# A helical minibinder against a RelE/ParE family toxin

The starting design is a 68-residue minibinder with three helices, and modelling gives it no well-defined placement on its target, a type II toxin-antitoxin system RelE/ParE family toxin from Methylobacterium. All structures and binding effects described here are computed estimates that experiments would have to verify.

Target sequence: MRLRYTPEAADELERILNGISETSPSGGRRVLARIQAATDRLLDQPRSGPPTDLRPMRRTLARPYLIFYTLTEDEVVVVGIRHGARDPATMPDAPSDAP

Starting binder: MSNAPSLTKEQRRELEELGYEYSAYTKDPERSVVRFYLALLRLAQQGFSFEEIERELEERVERAAAAQ

The predicted pose of the binder on its target:
Amino acid sequence: MRLRYTPEAADELERILNGISETSPSGGRRVLARIQAATDRLLDQPRSGPPTDLRPMRRTLARPYLIFYTLTEDEVVVVGIRHGARDPATMPDAPSDAP
Amino acid sequence: MSNAPSLTKEQRRELEELGYEYSAYTKDPERSVVRFYLALLRLAQQGFSFEEIERELEERVERAAAAQ
Repeated sequence: MRLRYTPEAADELERILNGISETSPSGGRRVLARIQAATDRLLDQPRSGPPTDLRPMRRTLARPYLIFYTLTEDEVVVVGIRHGARDPATMPDAPSDAP
Repeated sequence: MSNAPSLTKEQRRELEELGYEYSAYTKDPERSVVRFYLALLRLAQQGFSFEEIERELEERVERAAAAQ
């Protein structure tokens, strides 16, 4: 399986990482690491993200972001990245340990 | 893209920038990892696979190490 970003998703990721890194370089590194861990998981288990109900699209969590993706025969295609709002399902009440 | 050896001037420049960011990343990963990853992503958007880019970088590192 190969990883690919649509142009729109790549632009979103760049804006997210640049925006965080301007004020918090360590924050940018943490978000990047979570996104890489999530995409590595998808390359190993492409169907691990549940389907969404409105499109042939799946999602997975890279807290605090949701990664939206589709599958081809040989690619995981990231089509969008959204901040997972302050929904408890995407950002639990109890914080994780400090980095 | 069907003939990958024929790089445009822009693609060549971006490969050079990626090489620079990779070298900075190997010396100080904490300060350079986000810039390096974004340079990777820009090249991938131009039709290079991450596997092709990774192989190009590995060859450059090996060549540099052999020159020492």

Each trial changes the current lead, the best design up to that point, and is judged against it.

## The binder's second helix

Trial 1 makes the change V33P in helix 2, and predicted affinity is lower. Neither version docks reliably, so contacts cannot explain the difference. Proline lacks the backbone NH that helical hydrogen bonding uses, and it may disturb the helix.

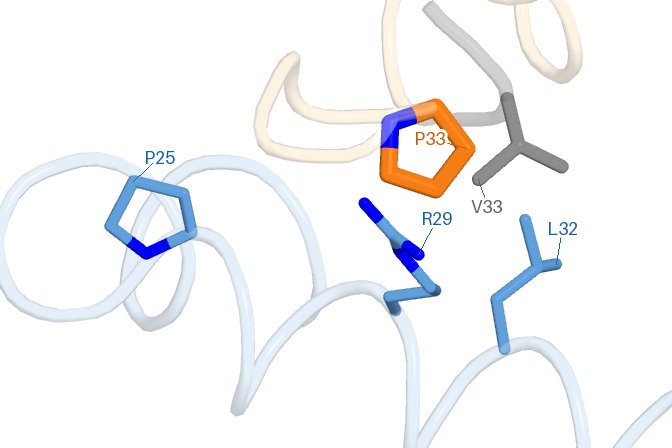
V33P beside target P25, R29 and L32, with the old side chain in gray, the new one in orange and target residues in blue. The close-ups each come from a single predicted structure, whose polar contacts are dashed; the description keeps to bonds found in a majority of the models.

In trial 2, V34M lowers predicted affinity. A compact, branched side chain becomes a long, flexible one, but the binder's placement stays uncertain and no particular clash can be blamed.

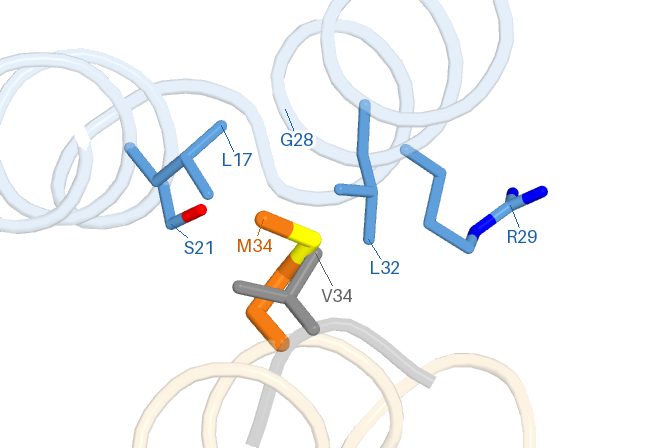
V34M with target L17, S21, G28, R29 and L32.

Trial 3 combines E30K and R42W in helix 2 with E51D in helix 3, and predicted affinity is lower. The changes reverse a charge, introduce a bulky ring and shorten an acidic side chain. None is tested alone, and there is no dependable pose in which to assess them.

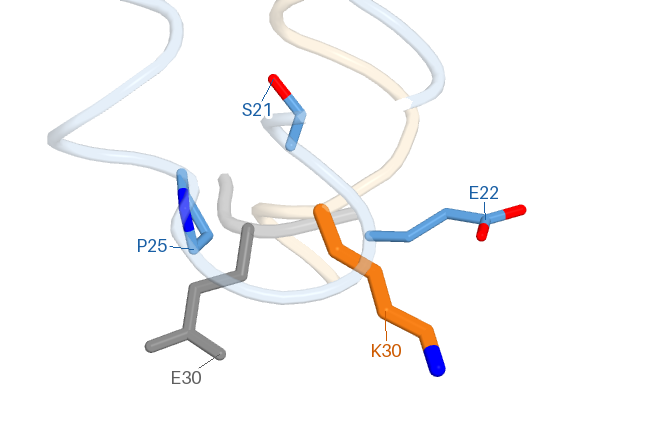
E30K with target S21, E22 and P25, the old binder overlaid on the new pose.

With L41E in trial 4, predicted affinity falls. Glutamate puts a charge where helix 2 had a hydrophobic side chain, and the binder still finds no settled site.

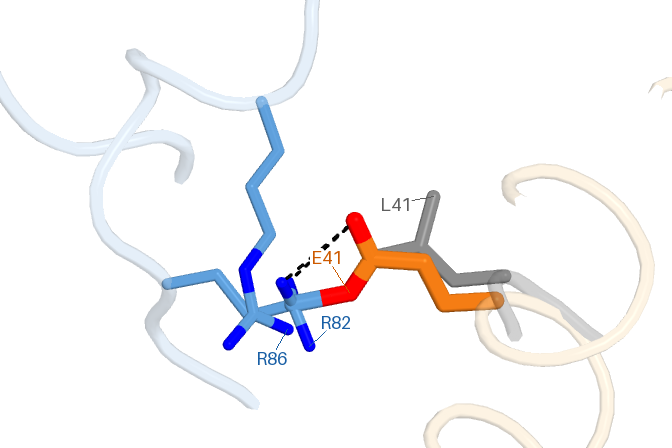
L41E with target R82 and R86, the old binder overlaid on the new pose.

Trial 5 tries V34N, which gives lower predicted affinity. Docking remains unresolved. Since methionine and asparagine both fare worse than valine, the position may prefer a side chain that is both small and nonpolar.

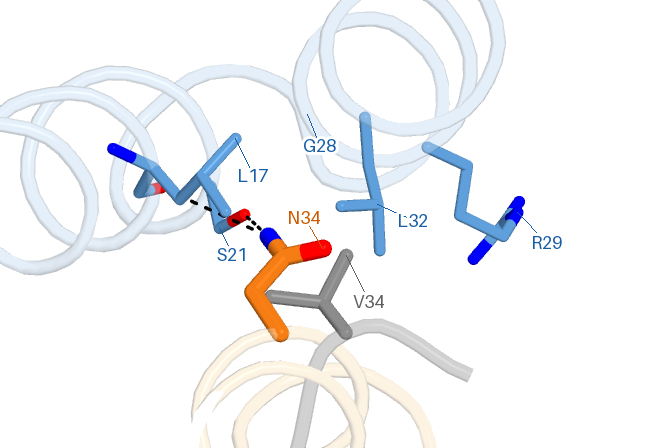
V34N with target L17, S21, G28, R29 and L32.

For L41N, in trial 6, predicted affinity is lower, again without a trustworthy pose. The neutral amide and the earlier acid both remove leucine's hydrophobic surface, which is a plausible common cause. The starting design remains the current lead.

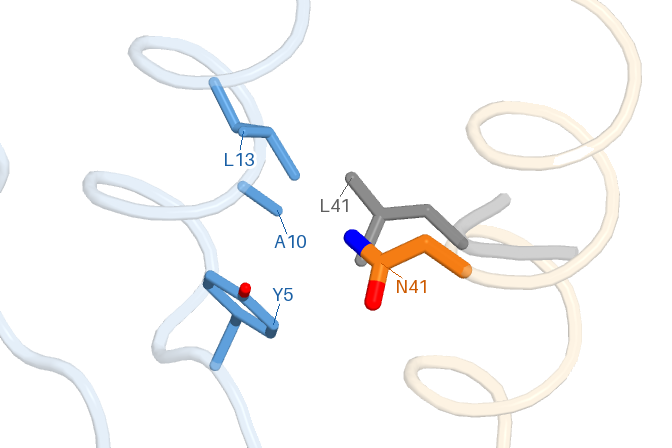
L41N with target Y5, A10 and L13.

## The N-terminal loop and the start of helix 2

Trial 7 introduces S6N in the binder's N-terminal loop, and predicted affinity is much higher. The binder now takes up a defined position, with its V33 against target R29 and its F50 against target L3 and Y5. N6 itself makes no lasting contact with the target, so the effect appears indirect and its cause is unclear. This variant becomes the current lead.

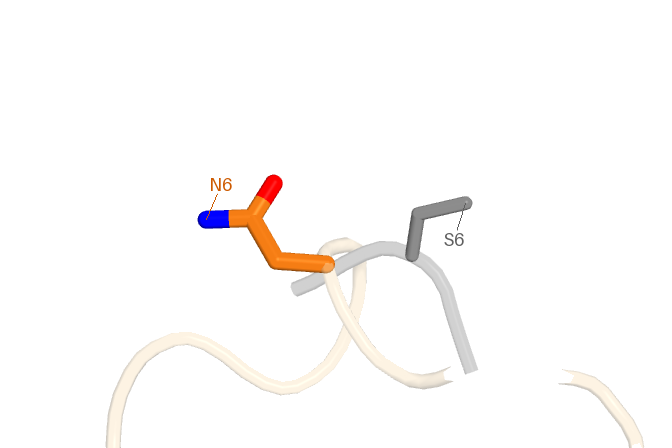
S6N, with no target residue near enough to be drawn.

In trial 8, V33I makes predicted affinity much lower. Valine rests against target R29, whereas with isoleucine the binder loses its defined placement. The side chains differ by only a methylene group, which suggests that this spot tolerates little change in shape.

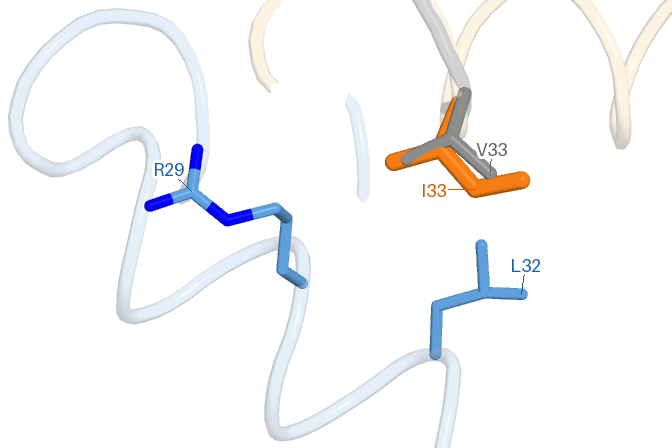
V33I with target R29 and L32.

Trial 9 makes S32D in helix 2, and predicted affinity rises. Neither serine nor aspartate touches the target consistently, but the binder shifts. Its N6 now lies against target R2, forms a backbone hydrogen bond with it, and also hydrogen-bonds to target E75. Binder E30 gives up its backbone hydrogen bond to target R29, and binder F50 leaves target L3 and Y5. The gain may come from this repositioning, though the contacts do not show how aspartate causes it. S32D joins S6N in the current lead.

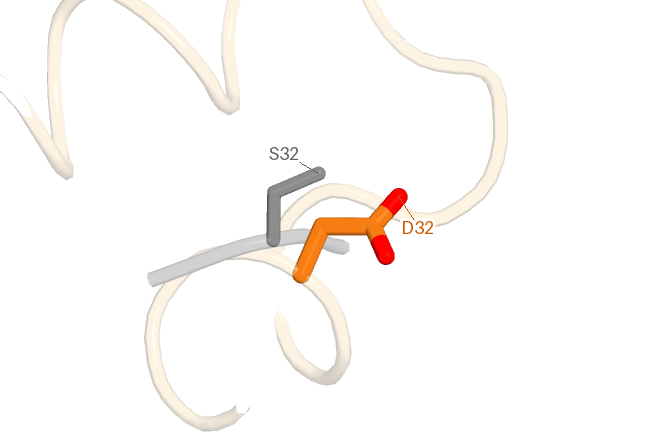
S32D, with no target residue close enough to appear.

R31L, in trial 10, yields lower predicted affinity. The arginine hydrogen-bonds to the backbone of target S21 and E22 and leans on P25, while leucine only grazes S21 and P25. Elsewhere, binder V34 gains contact with target R29 and binder K9 loses contact with target D44. Leucine has neither arginine's reach nor its side-chain hydrogen-bond donors, which probably accounts for the loss.

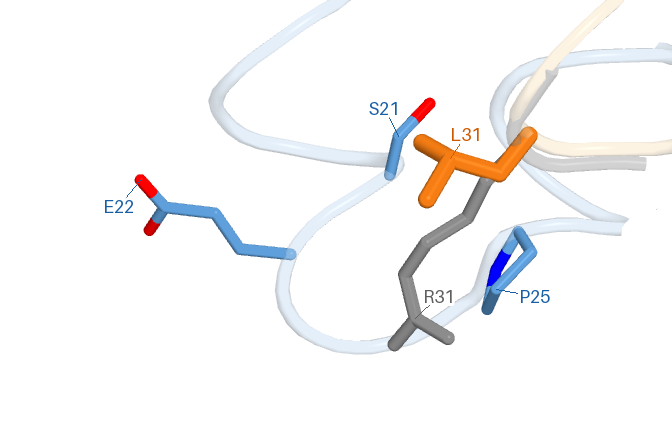
R31L with target S21, E22 and P25.

## The middle of helix 2

Trial 11 tests Y37D, and predicted affinity is much lower. The tyrosine sits against target L13 and L32, and the aspartate variant has no reliable pose. A short, charged side chain cannot cover those leucines as an aromatic ring does, and it would likely be costly to bury beside them.

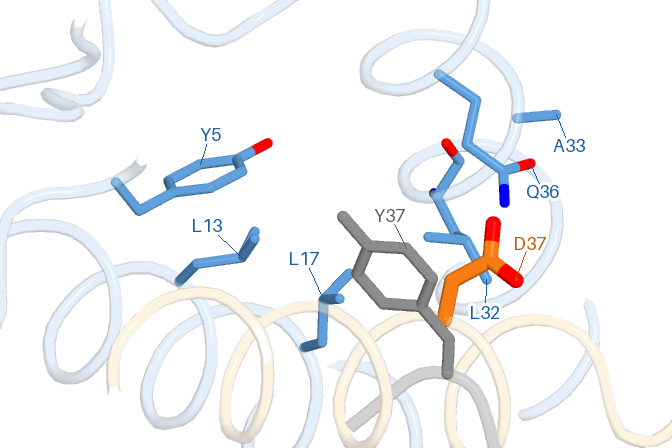
Y37D with target Y5, L13, L17, L32, A33 and Q36, the variant superimposed on the earlier design's pose.

Predicted affinity also drops sharply with L38N in trial 12. The leucine nestles against target E14 and L17, and with asparagine the docking becomes uncertain. The side chains are similar in size, so the likely problem is polarity, since an amide is a poor partner for L17 and the hydrocarbon part of E14. The current lead keeps both Y37 and L38.

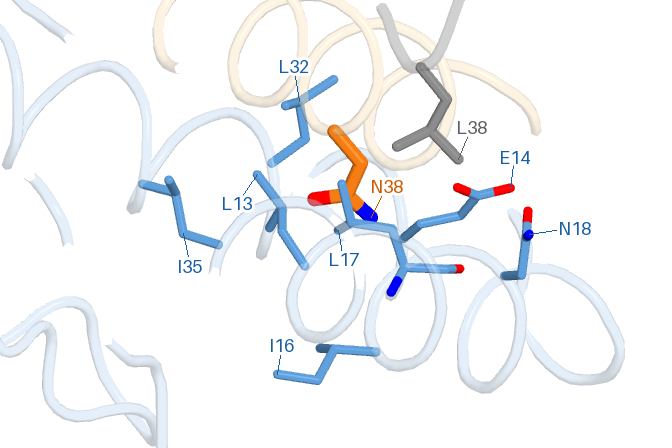
L38N with target L13, E14, I16, L17, N18, L32 and I35, the variant superimposed on the earlier design's pose.

## The junction of helices 2 and 3

Trial 13 brings together Q45R, S49T and F50M, and predicted affinity is higher. In helix 2, Q45 hydrogen-bonds to the backbone of target Y5 and touches A10. Its replacement, R45, lies along target P7 and A10 and forms a salt bridge with D11, using both its hydrocarbon stem and its charged tip. In the connecting loop, S49 has no regular partner, whereas T49, with its extra methyl group, contacts target R2 and R4. In helix 3, F50 is disengaged in the current lead, but M50 packs against target L3 and Y5 and makes a backbone-to-backbone hydrogen bond with L3, along the target's strand.

The binder also moves. Its E30 regains the backbone hydrogen bond to target R29, its V34 meets R29, and its Y37 hydrogen-bonds to target Y5, while its N6 lets go of target R2 and E75. No single change can be credited, and all three pass into the current lead.

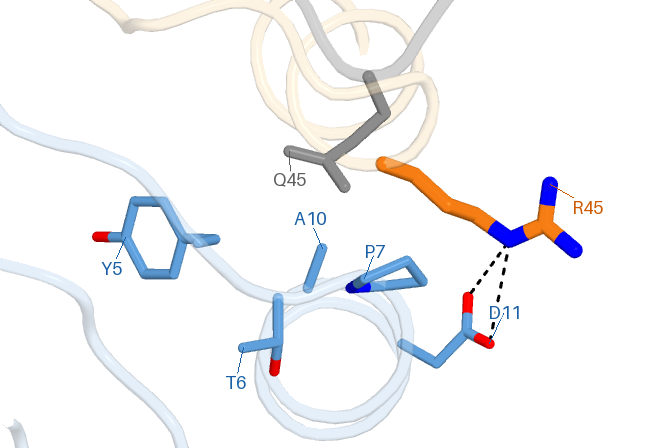
Q45R with target Y5, T6, P7, A10 and D11.

Trial 14 combines Y37M, E51A and R63A, giving much lower predicted affinity. In the current lead, Y37 hydrogen-bonds to target Y5 and packs against L32 and Q36. Binder E51 touches target R2 and hydrogen-bonds to the backbone of L3, while binder R63, further along helix 3, stays clear of the interface. The variant no longer docks reliably. Losing the tyrosine's ring and hydroxyl fits the sensitivity seen with Y37D, but losing the glutamate, or an indirect effect of R63A, could matter too.

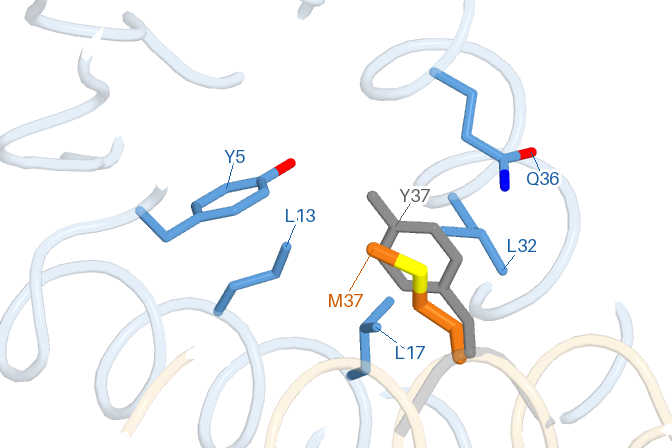
Y37M with target Y5, L13, L17, L32 and Q36.

## The edges of the interface

Trial 15 applies V33P to the current lead, and predicted affinity is much lower. Proline touches target R29 just as valine does. Binder V34 even adds contacts with target G28 and L32, and binder L38 with target N18, but E30 loses its backbone hydrogen bond to R29. Proline may distort this end of the helix, and additional contacts need not mean a better fit. Its poorer showing in both backgrounds, together with V33I, suggests a position closely matched to valine.

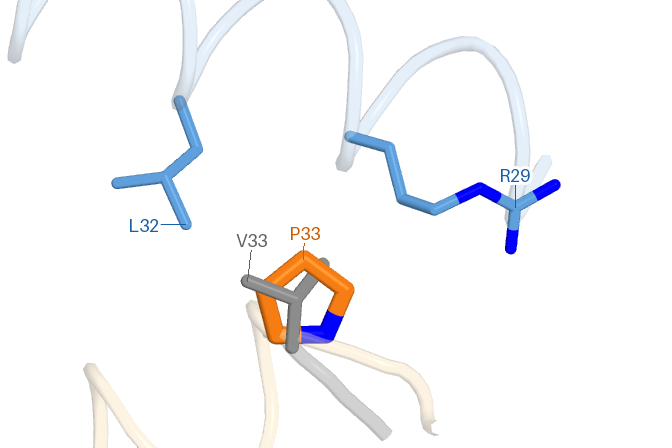
V33P with target R29 and L32.

In trial 16, Q46E in helix 2 sends predicted affinity much lower. Neither residue has a persistent partner on the target, so the contacts leave this large effect unexplained. The added negative charge might compete for neighbouring R45 or be repelled by target D11.

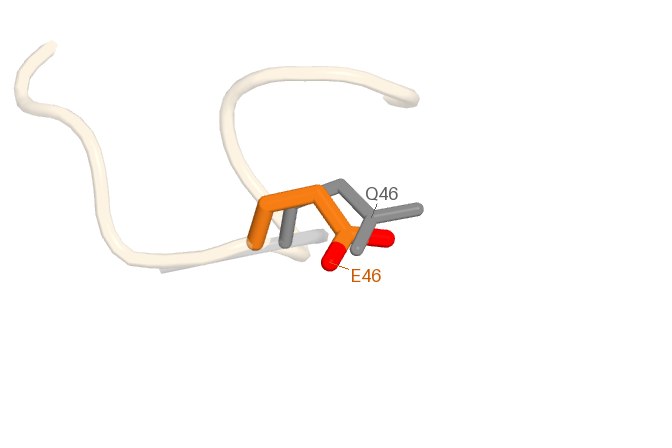
Q46E, with no target residue near enough to be shown.

Trial 17 places K9P in helix 1, and predicted affinity is essentially unchanged. Neither lysine nor proline engages the target here. Binder R45 gains a salt bridge with target E14, without a clear overall benefit, and the change is not kept.

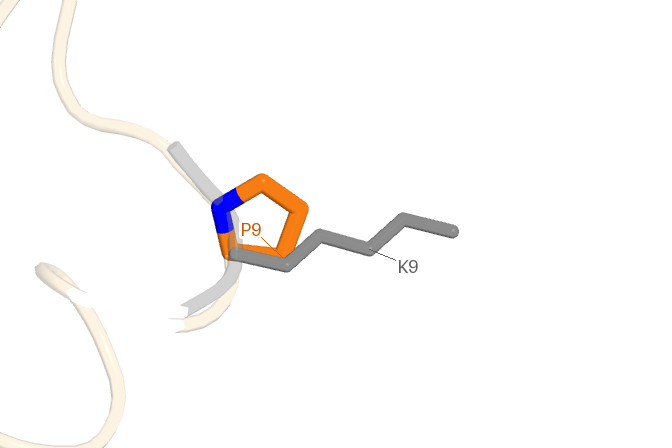
K9P, with no target residue close enough to be drawn.

## The complex as a whole

The best design is the one from trial 13, carrying S6N, S32D, Q45R, S49T and F50M. Its predicted affinity is much higher than that of the starting design, and its interface is modelled with confidence.

Final binder: MSNAPNLTKEQRRELEELGYEYSAYTKDPERDVVRFYLALLRLARQGFTMEEIERELEERVERAAAAQ

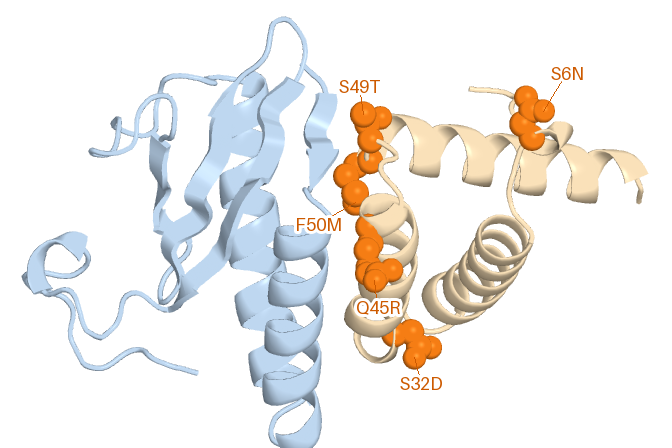
The final complex, with the target in pale blue, the binder in pale orange and side chains that differ from the start as orange spheres.

The predictions favor a binder that lays a largely hydrophobic face of helix 2 across the target's helices. That means compact valines at 33 and 34 against target R29, and a tyrosine at 37 that reaches target L32 and Q36 and hydrogen-bonds to Y5. Leucine suits position 38, against target E14 and L17, and position 41, against target Y5 and L13, with a small A44 also beside Y5.

Polar interactions frame this core. Binder E30 makes a backbone hydrogen bond to target R29, and a long, positive R45 reaches target D11. Binder G47, T49, M50 and E51 follow the target strand from R2 to Y5, combining backbone hydrogen bonds with side-chain packing, although R45, T49 and M50 are supported only as a group. N6 and D32 are favored despite having no steady target contact in the final model.

The predictions argue against proline or isoleucine at 33, methionine or asparagine at 34, polar replacements for the hydrophobic side chains at 37, 38 and 41, leucine in place of R31, and a negative charge at 46.